# Mutating a minibinder against citrate lyase gamma chain

The target, citrate lyase gamma chain from Gammaproteobacteria (possibly one domain of it): MKICESAVAGTLESSDLFVEVEPSETFSLWVSSSATQFRDAIEQHVRRELDKLNVTDGQWRVTDSGALDCIITARLQAAALRGANQQALPWEKFV

The starting minibinder, 63 residues long: DRKADKRFQQAVKLSRELLSQGKPKGFLLFGWATVFLDDFRAGKITFEEYDRKLEELEEAFRQ

Here is the predicted structure of the unmutated complex.
């Protein structure tokens, strides 16, 4: 899917993930975490989710405040759908 | 809103049923139910839209 509009998902609150994306032909990803030892693992998770969605564009910023893995997944998917102006995932392909 | 929380717990029940069957997709159902609840609480969608999105999610995950 292609990112055609700005989108956000989540919050900066404890135990949440805040995802921001801006349209751009050049892909970039910035990841921070309140638990810095987990930053690299979260970045790998983020990249895996974007690959599953066939997302190769946009300027991404991800701020983790201790999110569970399932919250990380859902917030990324929500931000990608919103950024691509899509209403639903083909759920059977992502379970 | 107690109505939104009650609806959310219905989705959580399905998440727990799926996990008890050894189906890790129950975690993703929980994650997306949380996305929709947050959208409702933030005023981005109406309760009717929230309920519809949860119904679509639950139906997809029952397959």
């Amino acid at each position: 899917m292609k990112i055609c509009e700005s989108a956000v998902a989540g919050t900066l609150e404890s135990s949440d993930l805040f995802v921001e994306v801006e349209p751009s032909e050049t892909f970039s990803l910035w990841v921070s975490s309140s638990a810095t030892q987990f930053r690299d693992a979260i970045e790998q998770h983020v990249r895996r989710e974007l690959d599953k969605l066939n997302v190769t564009d946009g300027q991404w910023r991800v701020t983790d405040s201790g999110a569970l893995d399932c919250i990380i997944t859902a917030r990324l998917q929500a931000a990608a759908l919103r950024g691509a102006n899509q209403q639903a995932l083909p759920w059977e392909k992502f379970v | 809103d107690r109505k939104a929380d009650k609806r959310f717990q219905q989705a959580v029940k399905l998440s727990r049923e799926l996990l008890s069957q050894g189906k890790p997709k129950g975690f993703l159902l929980f994650g997306w139910a949380t996305v929709f609840l947050d959208d409702f609480r933030a005023g981005k969608i109406t309760f009717e839209e929230y309920d519809r999105k949860l119904e679509e999610l639950e139906e997809a995950f029952r397959q």

All structures and binding effects described here are inferred by computation, not measured.

The site combines a helical surface, including target C70, I71, A74, Q77, R75 and R82, with a hydrophobic patch around target W91 and V95. The binder's second helix lies against the helical surface, and both its second and third helices meet the patch. Each step mutates the incumbent, the best binder design so far.

## Step 1: D38E/A60L

What happens when D38E/A60L enlarges side chains in helices 2 and 3?

Prediction: The pair comes out behind the incumbent. Binder D38 originally forms a salt bridge with target R75, near the like-charged target D16, while binder A60 rests on target W91. The variant cannot be placed reliably, and this step cannot separate the two mutations' effects.

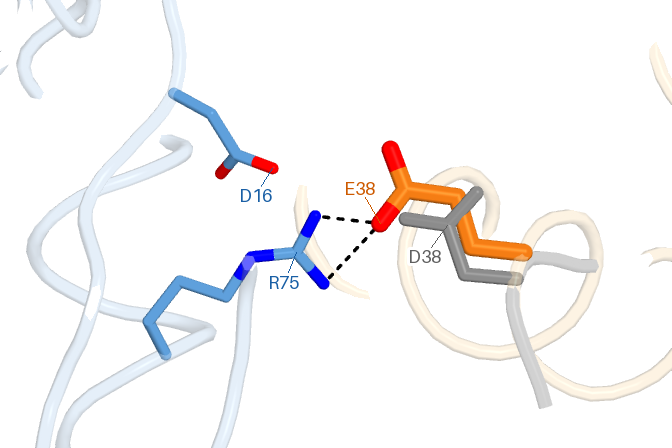
D38E beside target D16 and R75, with the old side chain gray, the new one orange and target residues blue. These views use one predicted model apiece and draw its polar contacts as dashes; the text follows the consensus of the predictions, so the two can differ.

## Step 2: D39N

How does D39N, an acid-to-amide swap in helix 2, fare?

Prediction: It falls far behind. Binder D39 makes a salt bridge with target R82, whereas the variant has no dependable modelled position. Asparagine is similar in size but neutral, so the lost charge is the likely cause.

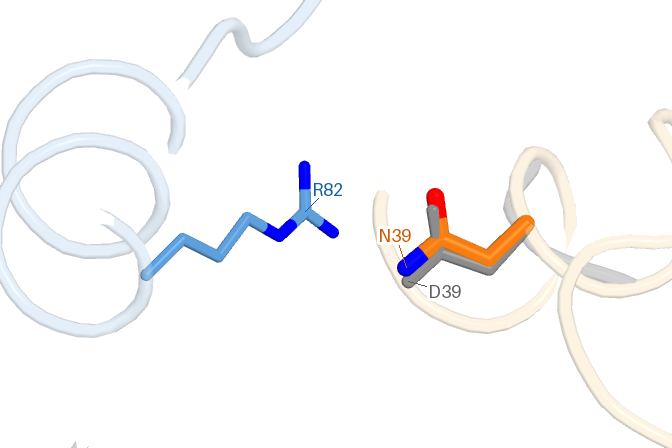
D39N near target R82, with the variant laid onto the incumbent's pose.

## Step 3: D38E

What does D38E do alone?

Prediction: This variant finishes behind the incumbent. Glutamate, like aspartate, pairs with target R75 and sits near target D16. These unchanged contacts do not explain the result, though the longer side chain may fit less comfortably.

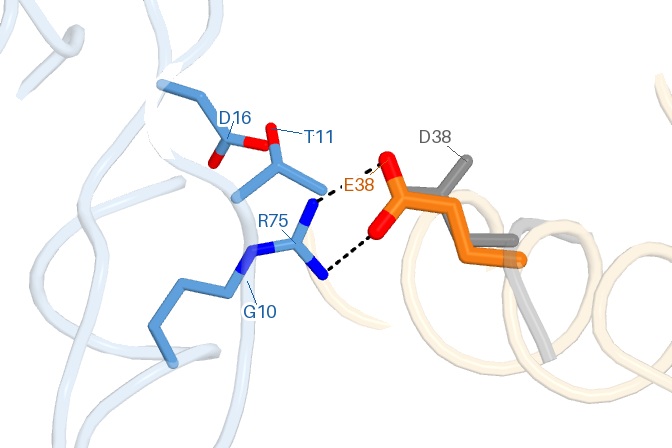
D38E with target G10, T11, D16 and R75.

## Step 4: L57G

What follows when L57G removes a side chain from helix 3?

Prediction: The design trails by a wide margin. Binder L57 lies against target W91, and with glycine no convincing complex emerges. Glycine gives up that hydrophobic surface and may also loosen the helix.

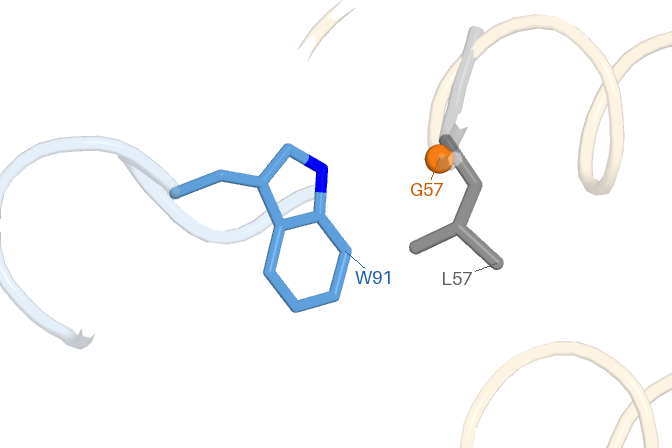
L57G and target W91, with the variant superimposed on the incumbent's pose.

## Step 5: W32N

Where does W32N, putting a small polar residue in helix 2, leave the design?

Prediction: It ends up far behind. Binder W32 nestles among target A74, Q77, A78, L81 and W91 and hydrogen-bonds to Q77. The variant's placement is uncertain. Asparagine can form hydrogen bonds but probably cannot fill this broad, mostly nonpolar space.

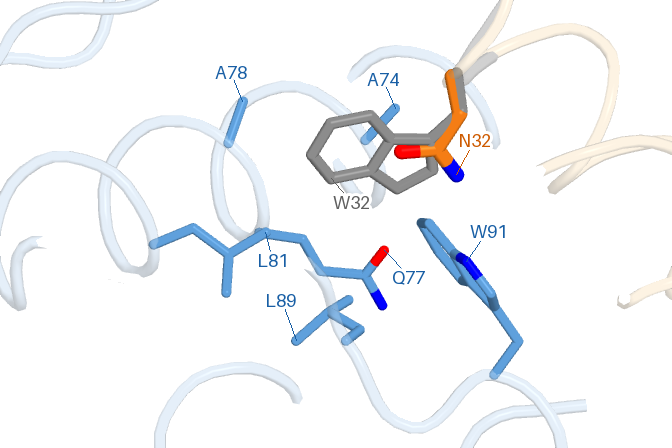
W32N overlaid on the incumbent's pose, among target A74, Q77, A78, L81, L89 and W91.

## Step 6: G31A

What is the effect of adding a methyl group to helix 2 with G31A?

Prediction: The variant comes out ahead and becomes the incumbent. Binder G31 only grazes target C70, I71 and A74, while alanine settles against C70 and I71. The methyl plausibly fills a small gap and steadies the helix, although binder V35 loses its packing against target A74.

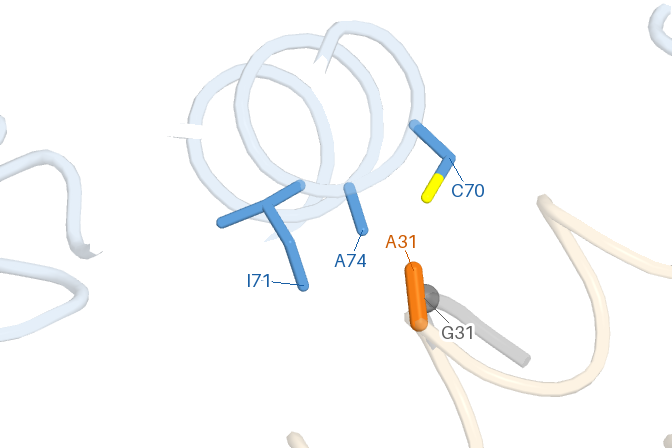
G31A facing target C70, I71 and A74.

## Step 7: V35W

How does the design respond to V35W, one helical turn further along?

Prediction: It drops far behind the new incumbent. Binder V35 lightly brushes target A74, R75, A78 and R82, and the tryptophan variant finds no trustworthy arrangement on the target. The space around valine is probably too tight for a double ring.

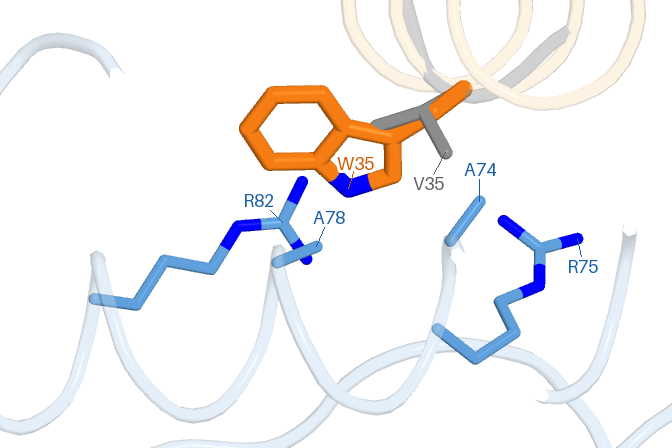
V35W placed on the incumbent's pose, with target A74, R75, A78 and R82.

## Step 8: T34V

What comes of T34V, which trades a hydroxyl for a methyl in helix 2?

Prediction: The design moves ahead, so the incumbent now carries G31A/T34V. By this stage binder T34 has no persistent target contact, and valine only skims target R75. Binder W32 also gains packing against target L89. A subtle shift in fit may be responsible, since valine's own contact explains little.

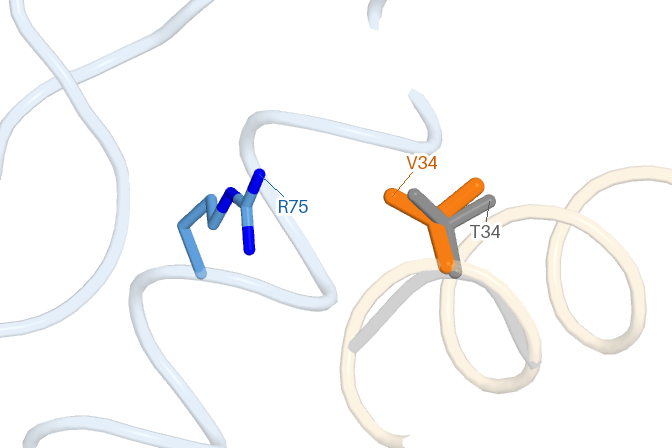
T34V next to target R75.

## Step 9: F30K/L57Y

How does F30K/L57Y fare, with a charge in helix 2 and an aromatic ring in helix 3?

Prediction: Together they land behind the incumbent. Binder F30 faintly touches target I71, a contact lysine does not maintain, while tyrosine keeps leucine's packing against target W91. Binder L28 gains contact with target A74, and binder K53 gains a hydrogen bond to the backbone of target Q87. These additions leave the setback unexplained, and neither mutation can be singled out.

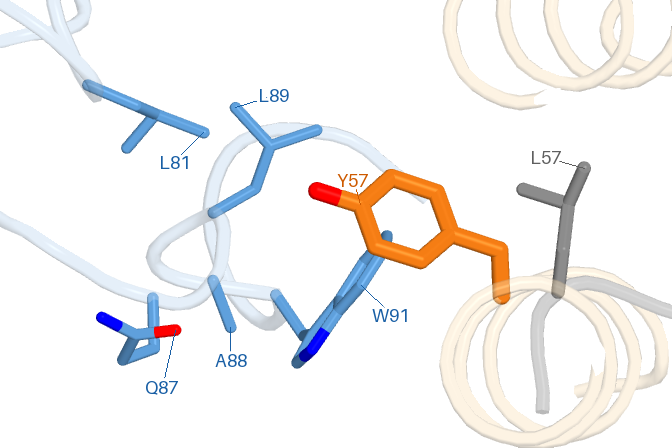
L57Y with target L81, Q87, A88, L89 and W91.

## Step 10: D39L

What happens when D39L replaces an acid with a hydrophobic side chain?

Prediction: The variant comes out far behind. Leucine cannot reproduce the salt bridge from binder D39 to target R82, and the complex is not modelled with confidence. With asparagine and leucine both faring badly, the negative charge appears important.

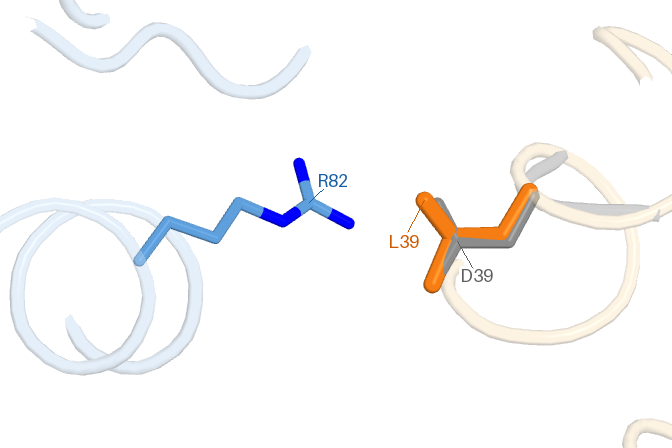
D39L beside target R82, with the variant set onto the incumbent's pose.

## Step 11: A60L

What does A60L do without D38E?

Prediction: It puts the design behind. Alanine and leucine both lean on target W91, so the contacts offer no clear explanation. Alanine may already suit the available space, leaving extra bulk awkward to accommodate.

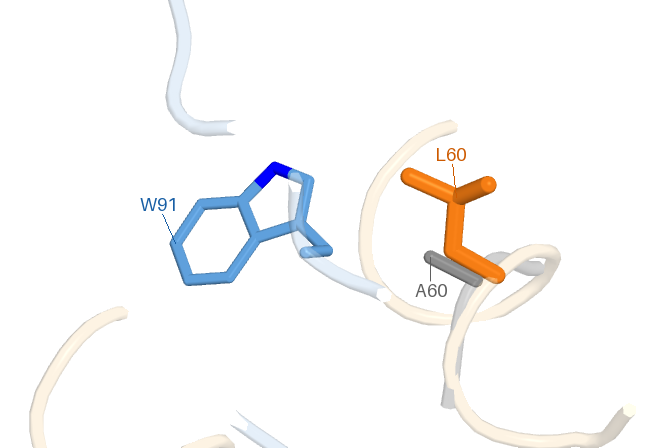
A60L against target W91.

## Step 12: A60G

And if A60G shrinks the same position?

Prediction: The result lies far behind the incumbent. Alanine's packing against target W91 disappears, and glycine makes no lasting target contact. Taken with leucine, this suggests a preference for a small, helix-friendly side chain that still reaches the ring.

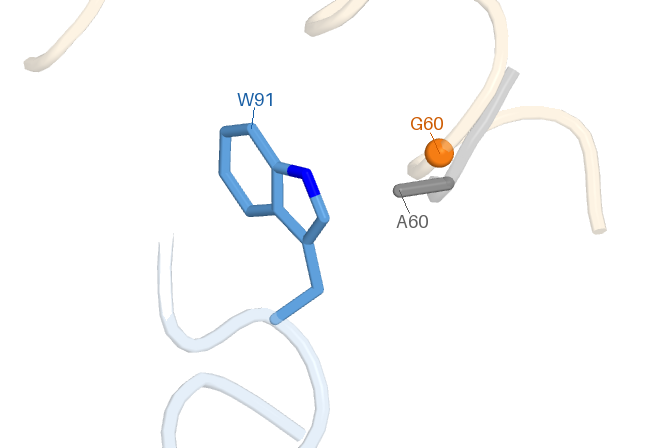
A60G beside target W91.

## Step 13: D38K

How does the charge reversal D38K play out?

Prediction: A large gap opens, with the variant behind. Binder D38 pairs with target R75, whereas lysine forms a salt bridge with target D16 and brings positive charge close to R75. Binder V34 also gains packing against target I71. Exchanging attraction to the arginine for repulsion seems to outweigh both gains.

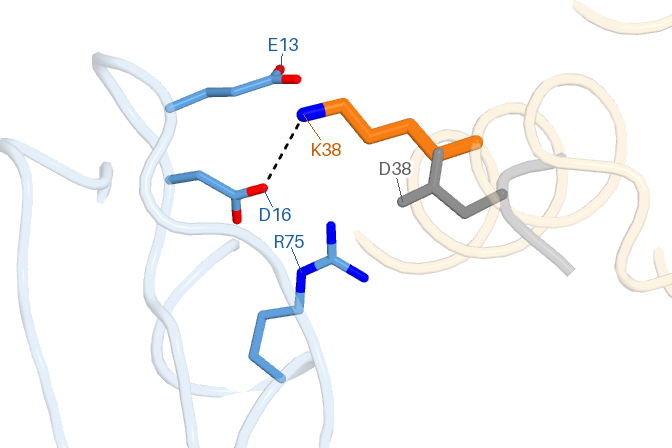
D38K among target E13, D16 and R75.

## Step 14: F61Y

What results when F61Y adds a hydroxyl to a ring in helix 3?

Prediction: The design falls a long way behind. Binder F61 sits against target W91 and V95, but tyrosine merely grazes target F94, while binder F36 picks up contact with target W91. The polar hydroxyl may keep the ring from seating in this hydrophobic patch.

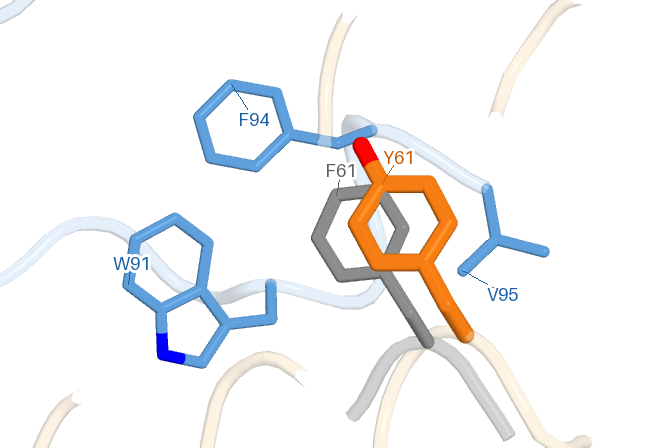
F61Y with target W91, F94 and V95.

## Step 15: L19V/F40Y

Where does L19V/F40Y, altering helices 1 and 2, place the design?

Prediction: The pair comes out ahead and joins G31A/T34V in the incumbent. Neither position holds a consistent target contact before or after, and binder W32 loses its packing against target L89. The contacts do not account for the gain. An effect on the binder's own fold is possible, but neither mutation can take the credit alone.

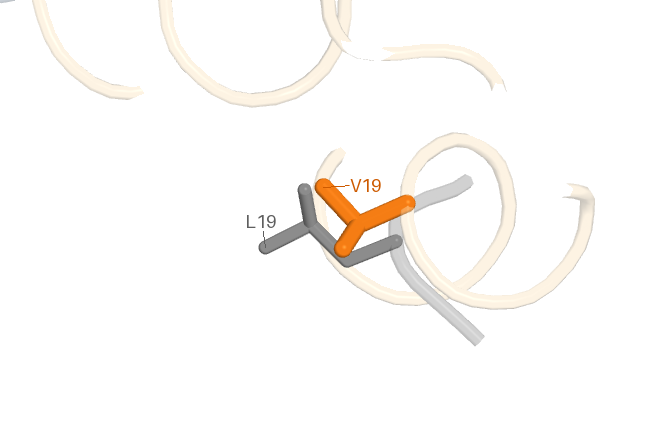
L19V, with no target residue near enough to draw.

## Step 16: R2P

What does R2P do at the beginning of helix 1?

Prediction: It runs about level with the incumbent and is not kept. Neither arginine nor proline engages the target steadily. Proline often disrupts helices but is usually tolerated in the first turn, which may apply here.

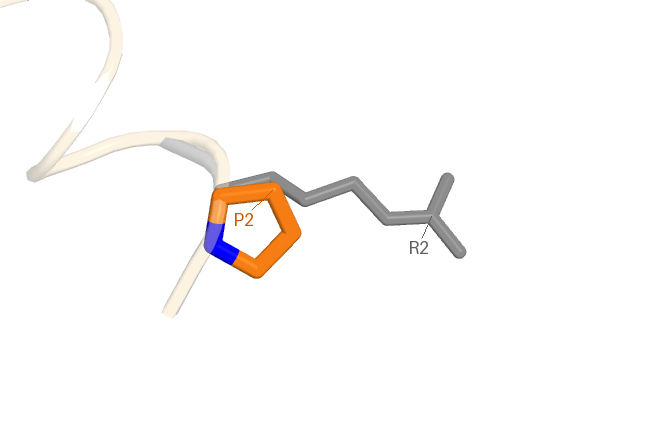
R2P, with no target residue within drawing range.

## Step 17: F61V

How does F61V fare, replacing a ring with a short branched side chain?

Prediction: The variant finishes behind. Valine keeps phenylalanine's contact with target V95 but not with target W91, and binder L28 stops packing against target T73. Tyrosine also lost W91, suggesting that this position works best when it spans both W91 and V95.

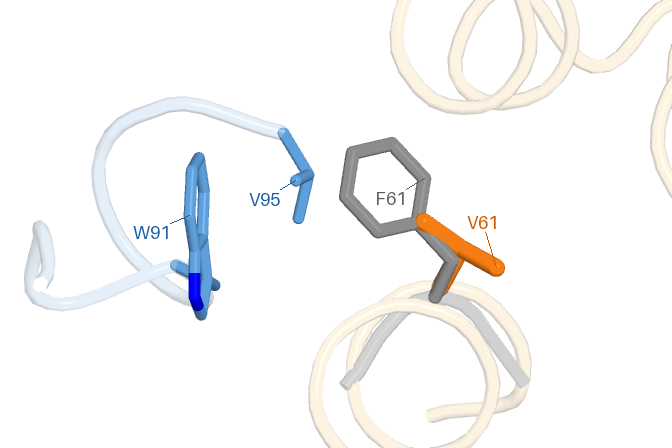
F61V near target W91 and V95.

## Step 18: K25Y

What follows from K25Y, which swaps a charge for a ring early in helix 2?

Prediction: The two designs come out roughly even, and the incumbent stays. Lysine and tyrosine both rest on target V95, and binder L28 gains packing against target F94 without evident benefit. Either side chain presumably offers enough nonpolar surface.

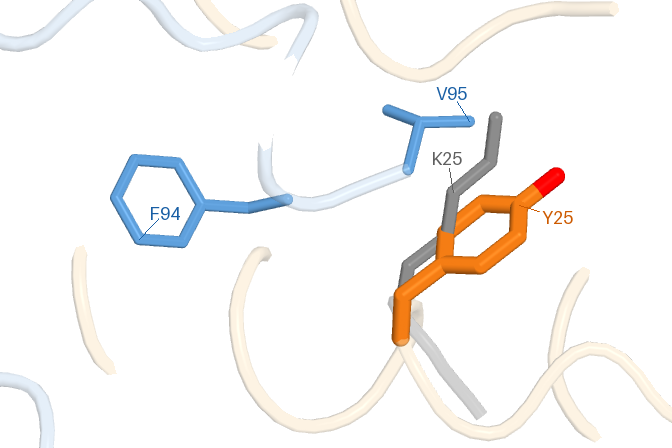
K25Y alongside target F94 and V95.

## The resulting design

The best design overall carries L19V/G31A/T34V/F40Y: DRKADKRFQQAVKLSRELVSQGKPKGFLLFAWAVVFLDDYRAGKITFEEYDRKLEELEEAFRQ

It comes out far ahead of the starting design in the prediction, and its interface is modelled with confidence.

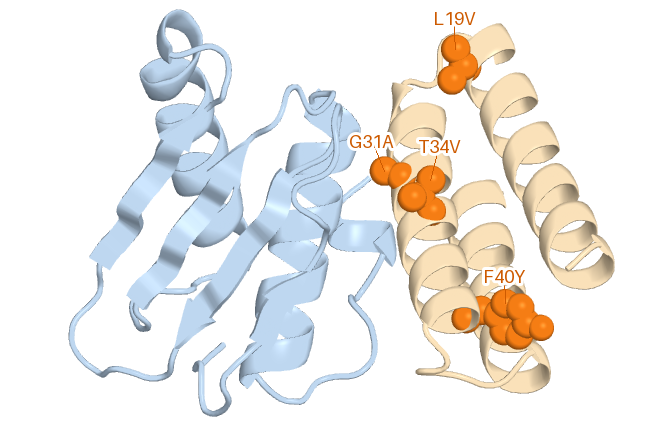
The whole final complex, with the target pale blue, the binder pale orange and side chains that differ from the start as orange spheres.

## What this target wants from a binder

The predictions favor a closely fitted hydrophobic interface flanked by salt bridges. Binder W32 supplies a large aromatic surface against the target's helix and a hydrogen bond to target Q77. Around target W91, the preferred binder residues are leucine at 57, alanine at 60 and phenylalanine at 61, which also reaches target V95. Alanine at binder position 31 suits target C70 and I71. Binder F27 and L28 add packing against target C70 and T73, respectively, though neither is varied here.

For target R75 and R82, the predictions favor aspartates at binder positions 38 and 39. They also prefer binder V34 and the V19/Y40 combination, for less clear reasons, while tolerating proline at 2 and tyrosine at 25.

The binder changes to avoid, by these predictions, are neutralizing D39, lengthening D38 or reversing its charge, making W32 small and polar, and putting glycine at 57 or 60. Added bulk at 35 or 60, tyrosine or valine at 61, and the F30K/L57Y pair are also disfavored.